Side-chain chemistry of a minibinder for a Medicago truncatula plant mobile domain protein

The site on this aminotransferase-like plant mobile domain-containing protein from Medicago truncatula posed a problem of mixed chemistry. Its helices presented aliphatic and aromatic side chains among a few charges, so a binder had to cover greasy surface without leaving polar groups buried and unpaired. All structures and binding effects described here were predicted by computation, and none was measured.

Target sequence: MLLSHEGMTRDDAVEMMMQYLGCDPGDAVVEVTPNRGAHCRFSYLRRIFKDRLLQQLELENEYGVTQEVRGLWDQVVRIYLLYLIGITLFTDKSQTAMDVVYLRYFRDLDVVAEFAWGAAALAHLYRKLNNVAH

Starting binder, a 94-residue helical minibinder: PLSPREIVLRLLRILVAAGSVAPDLSSEEREKYEKFFRDFIIRGNMKDLLDILEEEGDDADDEKIMEKLAKRGEKRKKKLSPDQQALYERIAAA

Co-folded model of the target and the binder:
Amino acid sequence: MLLSHEGMTRDDAVEMMMQYLGCDPGDAVVEVTPNRGAHCRFSYLRRIFKDRLLQQLELENEYGVTQEVRGLWDQVVRIYLLYLIGITLFTDKSQTAMDVVYLRYFRDLDVVAEFAWGAAALAHLYRKLNNVAH
Amino acid sequence: PLSPREIVLRLLRILVAAGSVAPDLSSEEREKYEKFFRDFIIRGNMKDLLDILEEEGDDADDEKIMEKLAKRGEKRKKKLSPDQQALYERIAAA
Repeated sequence: MLLSHEGMTRDDAVEMMMQYLGCDPGDAVVEVTPNRGAHCRFSYLRRIFKDRLLQQLELENEYGVTQEVRGLWDQVVRIYLLYLIGITLFTDKSQTAMDVVYLRYFRDLDVVAEFAWGAAALAHLYRKLNNVAH
Repeated sequence: PLSPREIVLRLLRILVAAGSVAPDLSSEEREKYEKFFRDFIIRGNMKDLLDILEEEGDDADDEKIMEKLAKRGEKRKKKLSPDQQALYERIAAA
């Protein structure tokens, strides 16, 4: 059976954003568009990345590595990867949004770490940016 | 435009190429270096991104952000051991 992007509803996207990115429900609903596939803006991803990472760092500094801090770290890593991959793979964007369906692939960060996603994504980013600069 | 499936397949090809560039490592050595790259490179890059966003403001240009992030990432790459640097460069060349 084929999996398609038309299979993810706006409600599914809101739930994914709440569960895996820690988004406020009101924000998630505003970000999801009525188009095919659910999307969230890169500007929103930048904002929550900053807010969530600052929160994680402050709590870790004050209380140490707690379960809440580990949960925030996972959220920040997912936001970071979604943003990085989105702007790396989509050219010709002026006011672009990232399809939330890609979040399916970052749910289990242990699997991502086993394939060295961080190192590969960083290497890919450097190659792409170096080529554009020349 | 690329479908989400095609994008994941391209990411998997990059991961496979990264695995192919380091065939001499045991599975334990591979896991050690991959965990180190995750913990050192990703954590450092996330802090760099935070600093860049604080400098650029809320309406920052994504292309400029990526350019600045790449420059700071090159500085972090210099902190790797010679063995880690060689592995990193083989993955980047793939």

Every substitution was made in the binder, and each mutant was built from and compared with the incumbent, the best design up to that point.

Mutant 1. I7L altered a helix 1 residue that lay against target L89, F90 and Y102. Predicted affinity held steady, and the incumbent stayed. The leucine only grazed target L89, but the binder shifted and gained contacts through P4, L12 and L25, which may have compensated.

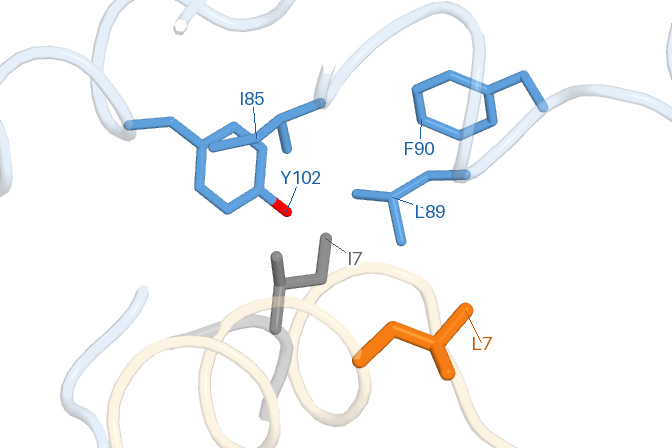
I7L near target I85, L89, F90 and Y102, with the old side chain gray, the new one orange and target residues blue. Only one of the repeated predictions is pictured each time, with dashes for its possible hydrogen bonds; the description keeps to bonds found in a majority of the models.

Mutant 2. S3W, L53E and D62F came together. Loop residue S3 had no steady contact, while L53 in helix 2 rested on target R46 and F49. D62 in helix 3 formed a salt bridge with target R46, hydrogen-bonded to target Y83 and touched target I87. Predicted affinity fell sharply, and no reliable binding arrangement emerged. Phenylalanine could not replace the aspartate's polar bonds, and glutamate would suit an aromatic neighbor poorly, so either could have been responsible.

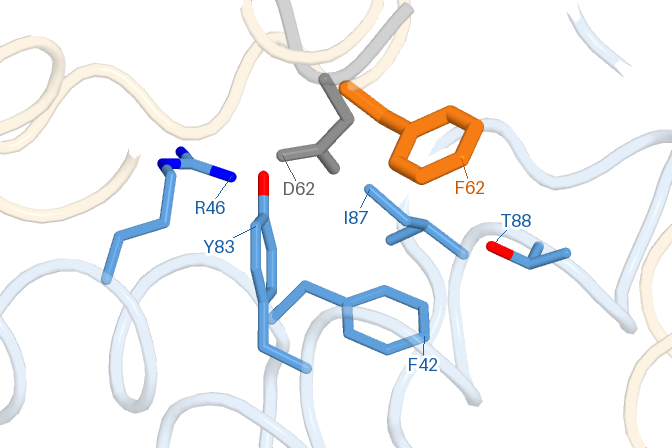
D62F laid onto the earlier pose, with target F42, R46, Y83, I87 and T88.

Mutant 3. I7T accompanied I41M and M46Q in helix 2. I7 had the contacts described above, I41 touched target L122, and M46 nestled among target F49, L53, W73, V76, V77 and Y80. Affinity was expected to stay about level, leaving the incumbent in place. T7 kept only target L89, M41 lost its hold, and Q46 retained target F49 and Y80. New contacts in the shifted pose, including a hydrogen bond from binder N45 to target Y80, perhaps offset the losses.

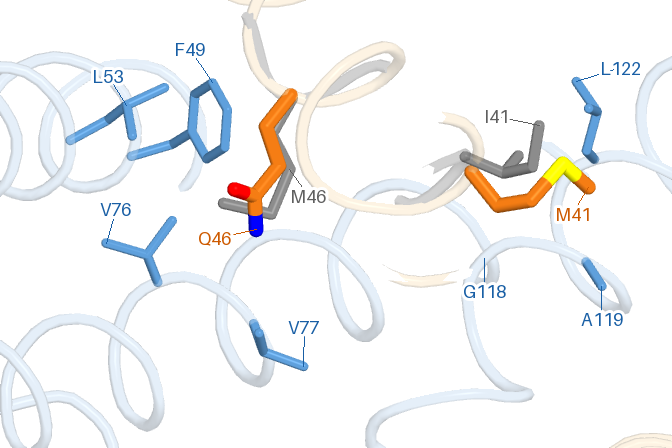
M46Q and I41M with target F49, L53, V76, V77, G118, A119 and L122.

Mutant 4. E74T replaced a helix 3 residue without a steady target partner. It was predicted to leave the complex about as stable as before and was not kept. The threonine brushed target Y126 and R127, apparently too lightly to matter, while binder I7 and V8 lost some packing as the pose moved.

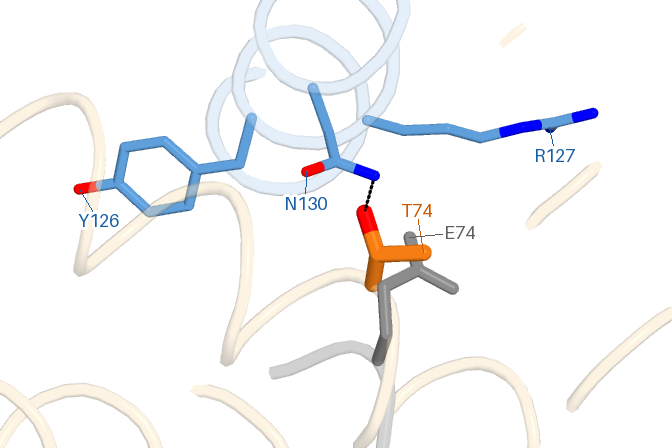
E74T beside target Y126, R127 and N130.

Mutant 5. G19P in helix 1, S27P in helix 2 and A94Y at the C-terminus all changed residues lacking steady target contacts. Predicted affinity rose, and this mutant became the incumbent. The new residues made no steady contacts either, and the repositioned binder lost some packing through I7, V8 and L11. The contacts therefore did not explain the gain. Proline's restriction of the backbone may have helped, but no substitution could be credited individually.

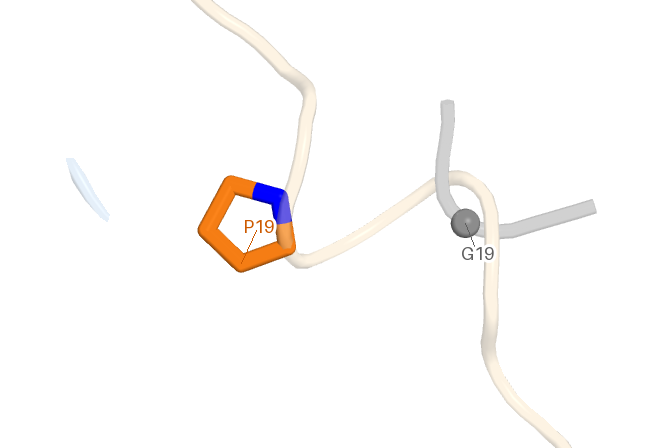
G19P with the old binder laid onto the new pose, and no target residue close enough to draw.

Mutant 6. V16A trimmed a helix 1 residue that only skimmed target F106 and V112. With predicted affinity essentially unchanged, the incumbent remained. After a shift in pose, A16 met target Y105 and binder L12 met target Y102. The valine probably had little packing to lose in this arrangement.

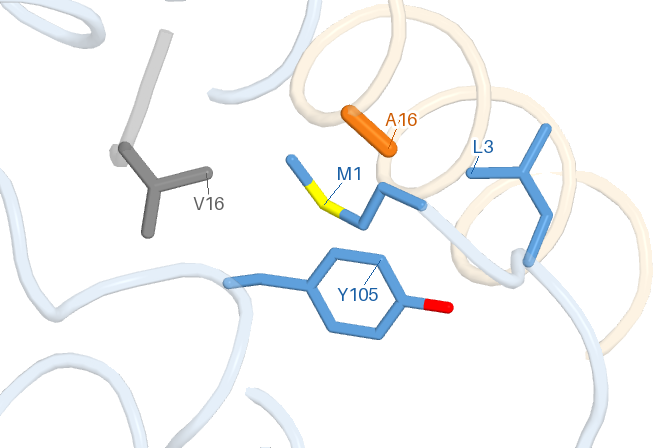
V16A near target M1, L3 and Y105, with the old binder laid onto the new pose.

Mutant 7. L12Y, K47Q and D62I spanned three helices. L12 leaned on target I85, K47 had no steady partner, and D62 bonded to target R46 and Y83 while touching target F42 and I87. The set was predicted to destabilize the complex severely, and the binder could not be placed with confidence. As in mutant 2, a hydrophobic residue had displaced the aspartate, suggesting that its polar bonds mattered, although the bulky Y12 was also a suspect.

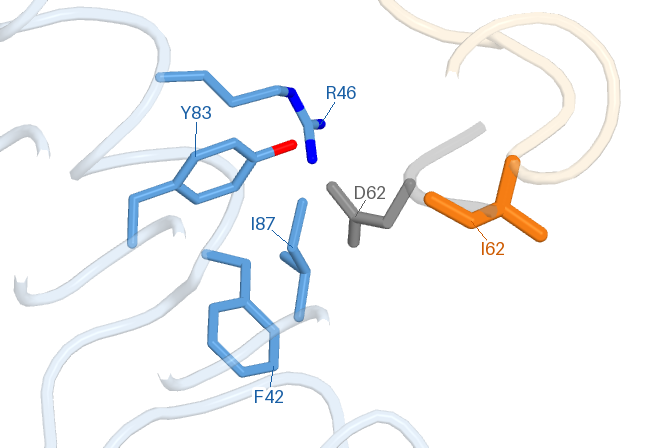
D62I laid onto the earlier pose, with target F42, R46, Y83 and I87.

Mutant 8. R13H changed a helix 1 arginine that had no lasting contact with the target. The substitution was expected to enhance affinity and was carried forward. The pose shifted, and H13 lightly touched target Y126. So faint a contact hardly accounted for the gain, but the shorter, mostly neutral side chain may have let helix 1 settle more favorably.

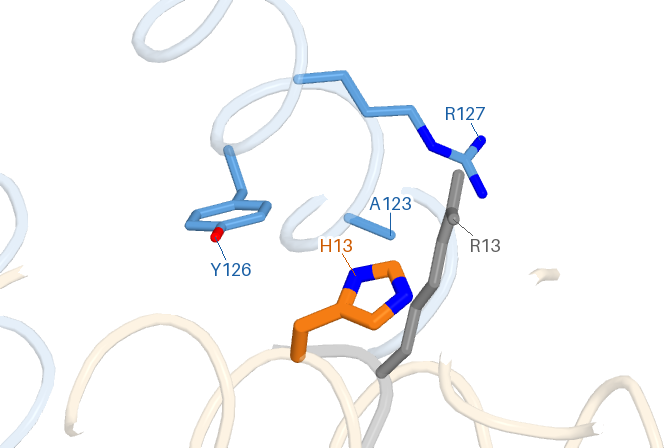
R13H near target A123, Y126 and R127, with the old binder laid onto the new pose.

Mutant 9. L9G, H13Y and A60Y were combined. L9 in helix 1 now lay against target T88 and L89, H13 grazed target Y126, and the backbone of loop residue A60 hydrogen-bonded to target R46. Predicted affinity fell, so the incumbent stood. G9 and Y13 made no steady contacts, Y60 traded the hydrogen bond for packing against target R46, and binder R5 lost its bond to the target T88 backbone. Glycine both removes packing surface and weakens helices, a plausible contributor.

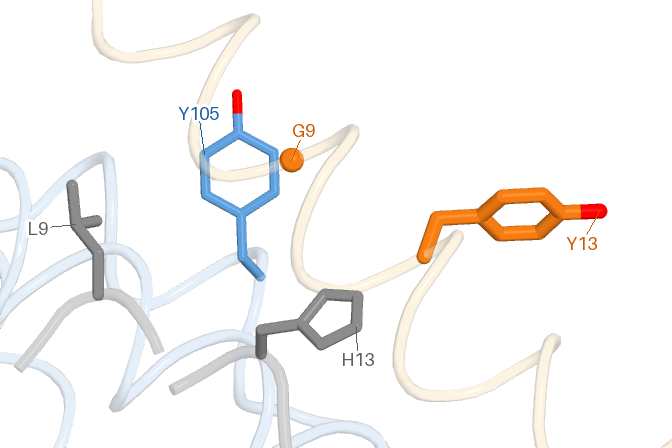
L9G and H13Y with target Y105, the old binder laid onto the new pose.

Mutant 10. N45S shortened a helix 2 residue in marginal contact with target Y80. It was predicted to stabilize the complex and joined the incumbent. S45 sat against that tyrosine and hydrogen-bonded to it through both backbone and side chain. The small serine probably allowed a closer approach while satisfying the tyrosine's hydroxyl.

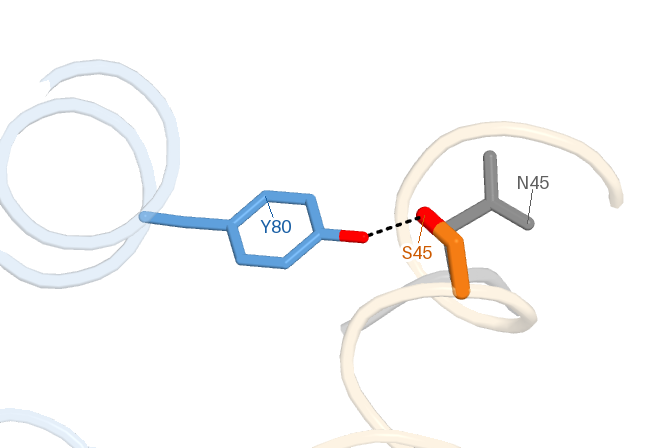
N45S beside target Y80.

Mutant 11. V16A returned, with R38V and I52V in helix 2. By now V16 fitted against target G118, A121 and L122, whereas R38 skimmed target W73 and I52 had no steady partner. The combination was expected to reduce affinity greatly and was dropped. None of the new residues held a contact, and binder R5, L9 and L12 lost interactions as the pose shifted. Unlike in mutant 6, V16 had real packing to lose, which may explain the difference, though the other substitutions could have contributed.

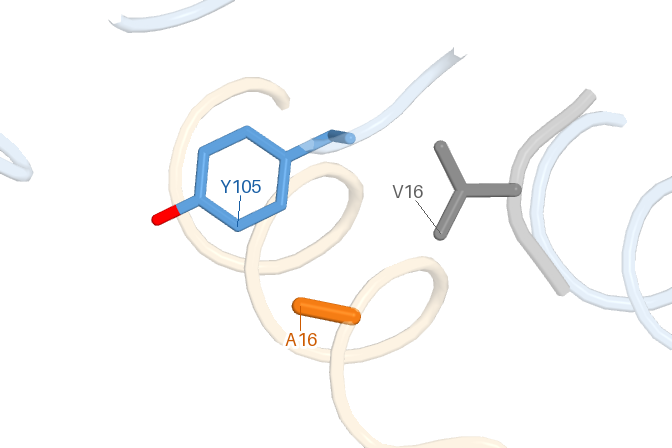
V16A with target Y105, the old binder laid onto the new pose.

Mutant 12. R5K, L12Y and L49F were tested together. R5 in helix 1 hydrogen-bonded to the target T88 backbone, L12 sat among target L84, I85 and L125, and L49 in helix 2 met target F49, Y80 and Y83. Predicted affinity fell steeply, and the incumbent stayed. F49 of the binder kept the leucine's partners, but K5 lost the bond and Y12 moved to target Y105. The tyrosine may have been too large for the aliphatic patch, consistent with mutant 7, but it was never tested alone.

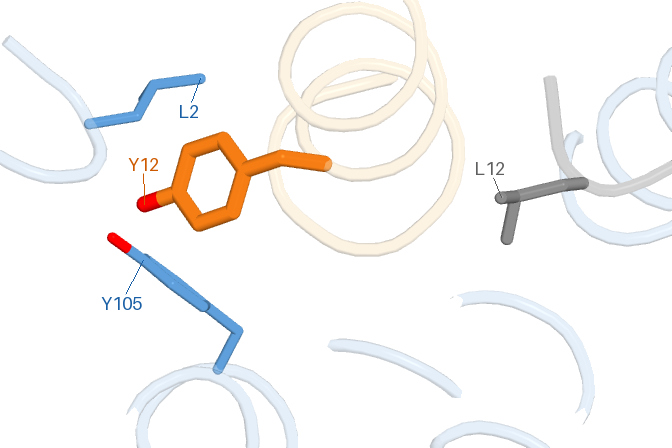
L12Y near target L2 and Y105, with the old binder laid onto the new pose.

Mutant 13. L12I exchanged the leucine contacting target L84, I85 and L125 for its isomer. No appreciable change in affinity was predicted, and leucine was retained. I12 kept target L84 and I85 and reached target T88 instead of L125. The patch seemed to accept either branching pattern at this size.

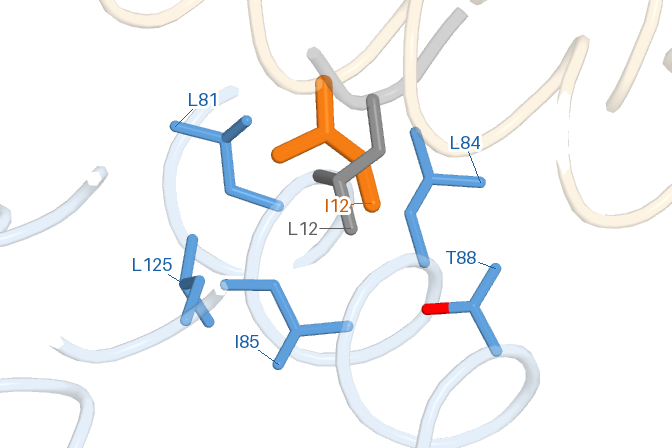
I12, introduced by L12I, among target L81, L84, I85, T88 and L125.

Mutant 14. L9Y, A18F and L49F introduced aromatic rings. L9 touched target T88 and L129, A18 in helix 1 had no steady partner, and L49 met target F49, Y80 and Y83. The mutant was predicted to destabilize the complex and was set aside. Y9 kept only target L129, F18 found no partner, and position 49 again kept its neighbors. Binder L15, M46 and A60 each lost an interaction, suggesting that the added bulk disturbed the surrounding fit.

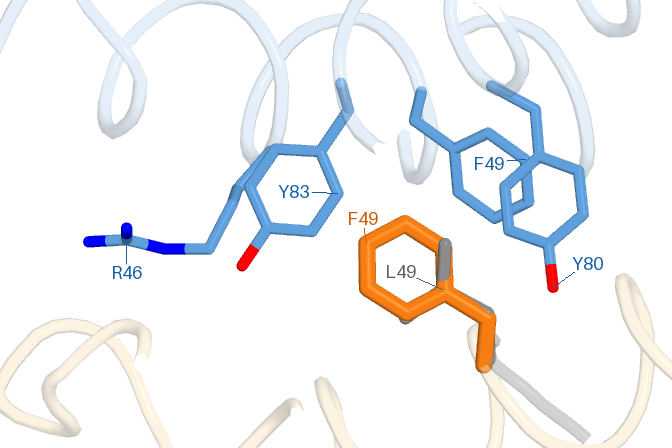
L49F beside target R46, F49, Y80 and Y83.

Mutant 15. R5A removed the side chain that hydrogen-bonded to the target T88 backbone. This single substitution was expected to reduce affinity drastically and was not adopted. A5 merely brushed target L125 and L129, and binder L9, L12 and H13 slipped from target T88, L84 and Y126, respectively. The arginine likely anchored helix 1, a role lysine had not filled in mutant 12.

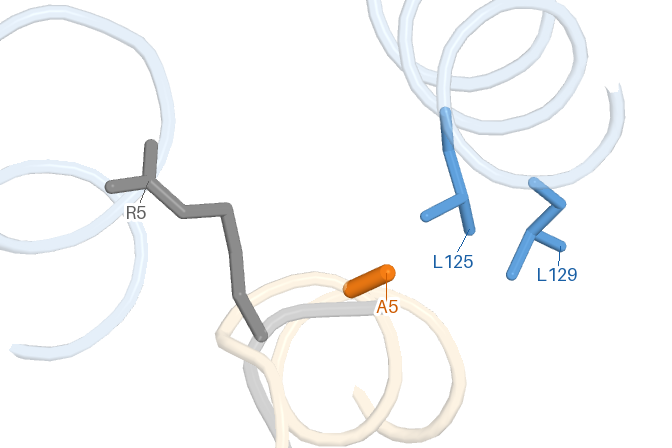
R5A near target L125 and L129, with the old binder laid onto the new pose.

Mutant 16. R43H and S45D in helix 2 came with A60I. R43 paired with target E60 and lay on target W73, S45 bonded to target Y80, and A60 packed against and hydrogen-bonded to target R46. Predicted affinity fell far below the incumbent's. H43 kept target W73 but lost the salt bridge, D45 kept only its side-chain bond and packing with target Y80, and I60 scarcely reached target R46. Helix 1 also lost packing. The weakened polar network probably contributed, though no single cause was isolated.

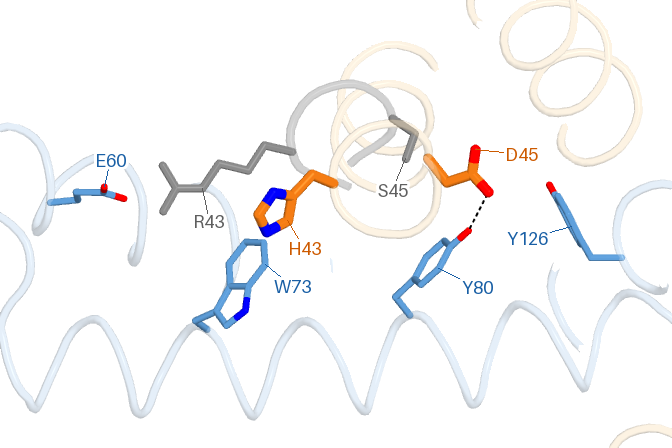
R43H and S45D with target E60, W73, Y80 and Y126.

The best design was mutant 10, carrying R13H, G19P, S27P, N45S and A94Y. Its predicted affinity was far above the starting binder's, and its interface was modelled with confidence.

Final sequence: PLSPREIVLRLLHILVAAPSVAPDLSPEEREKYEKFFRDFIIRGSMKDLLDILEEEGDDADDEKIMEKLAKRGEKRKKKLSPDQQALYERIAAY

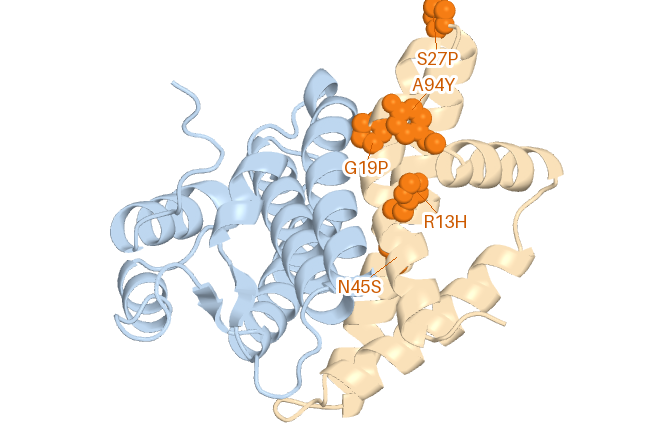
The whole final complex, with the target pale blue, the binder pale orange and side chains that differ from the start as orange spheres.

Overall, the predictions favored aliphatic packing held in place by polar anchors. On binder helix 1, they favored R5 bonding to the target T88 backbone, leucine at 9, leucine or isoleucine at 12 against target L84 and I85, and V16 against target G118, A121 and L122. In the final model, H13 hydrogen-bonded to target Y126 and P19 rested on target F115 and W117. On helix 2, binder M46, L49, L50 and L53 covered the surface around target F49, although an early mutant tolerated glutamine at 46, and the small S45 suited target Y80. The favored design also paired binder R43 with target E60, the A60 backbone with target R46, and D62 with target R46 and Y83. The clearest thing to avoid was removing R5. Evidence from combined substitutions also argued against hydrophobic residues at 62, aspartate at 45, and added bulk at 9, 12, 49 or 60.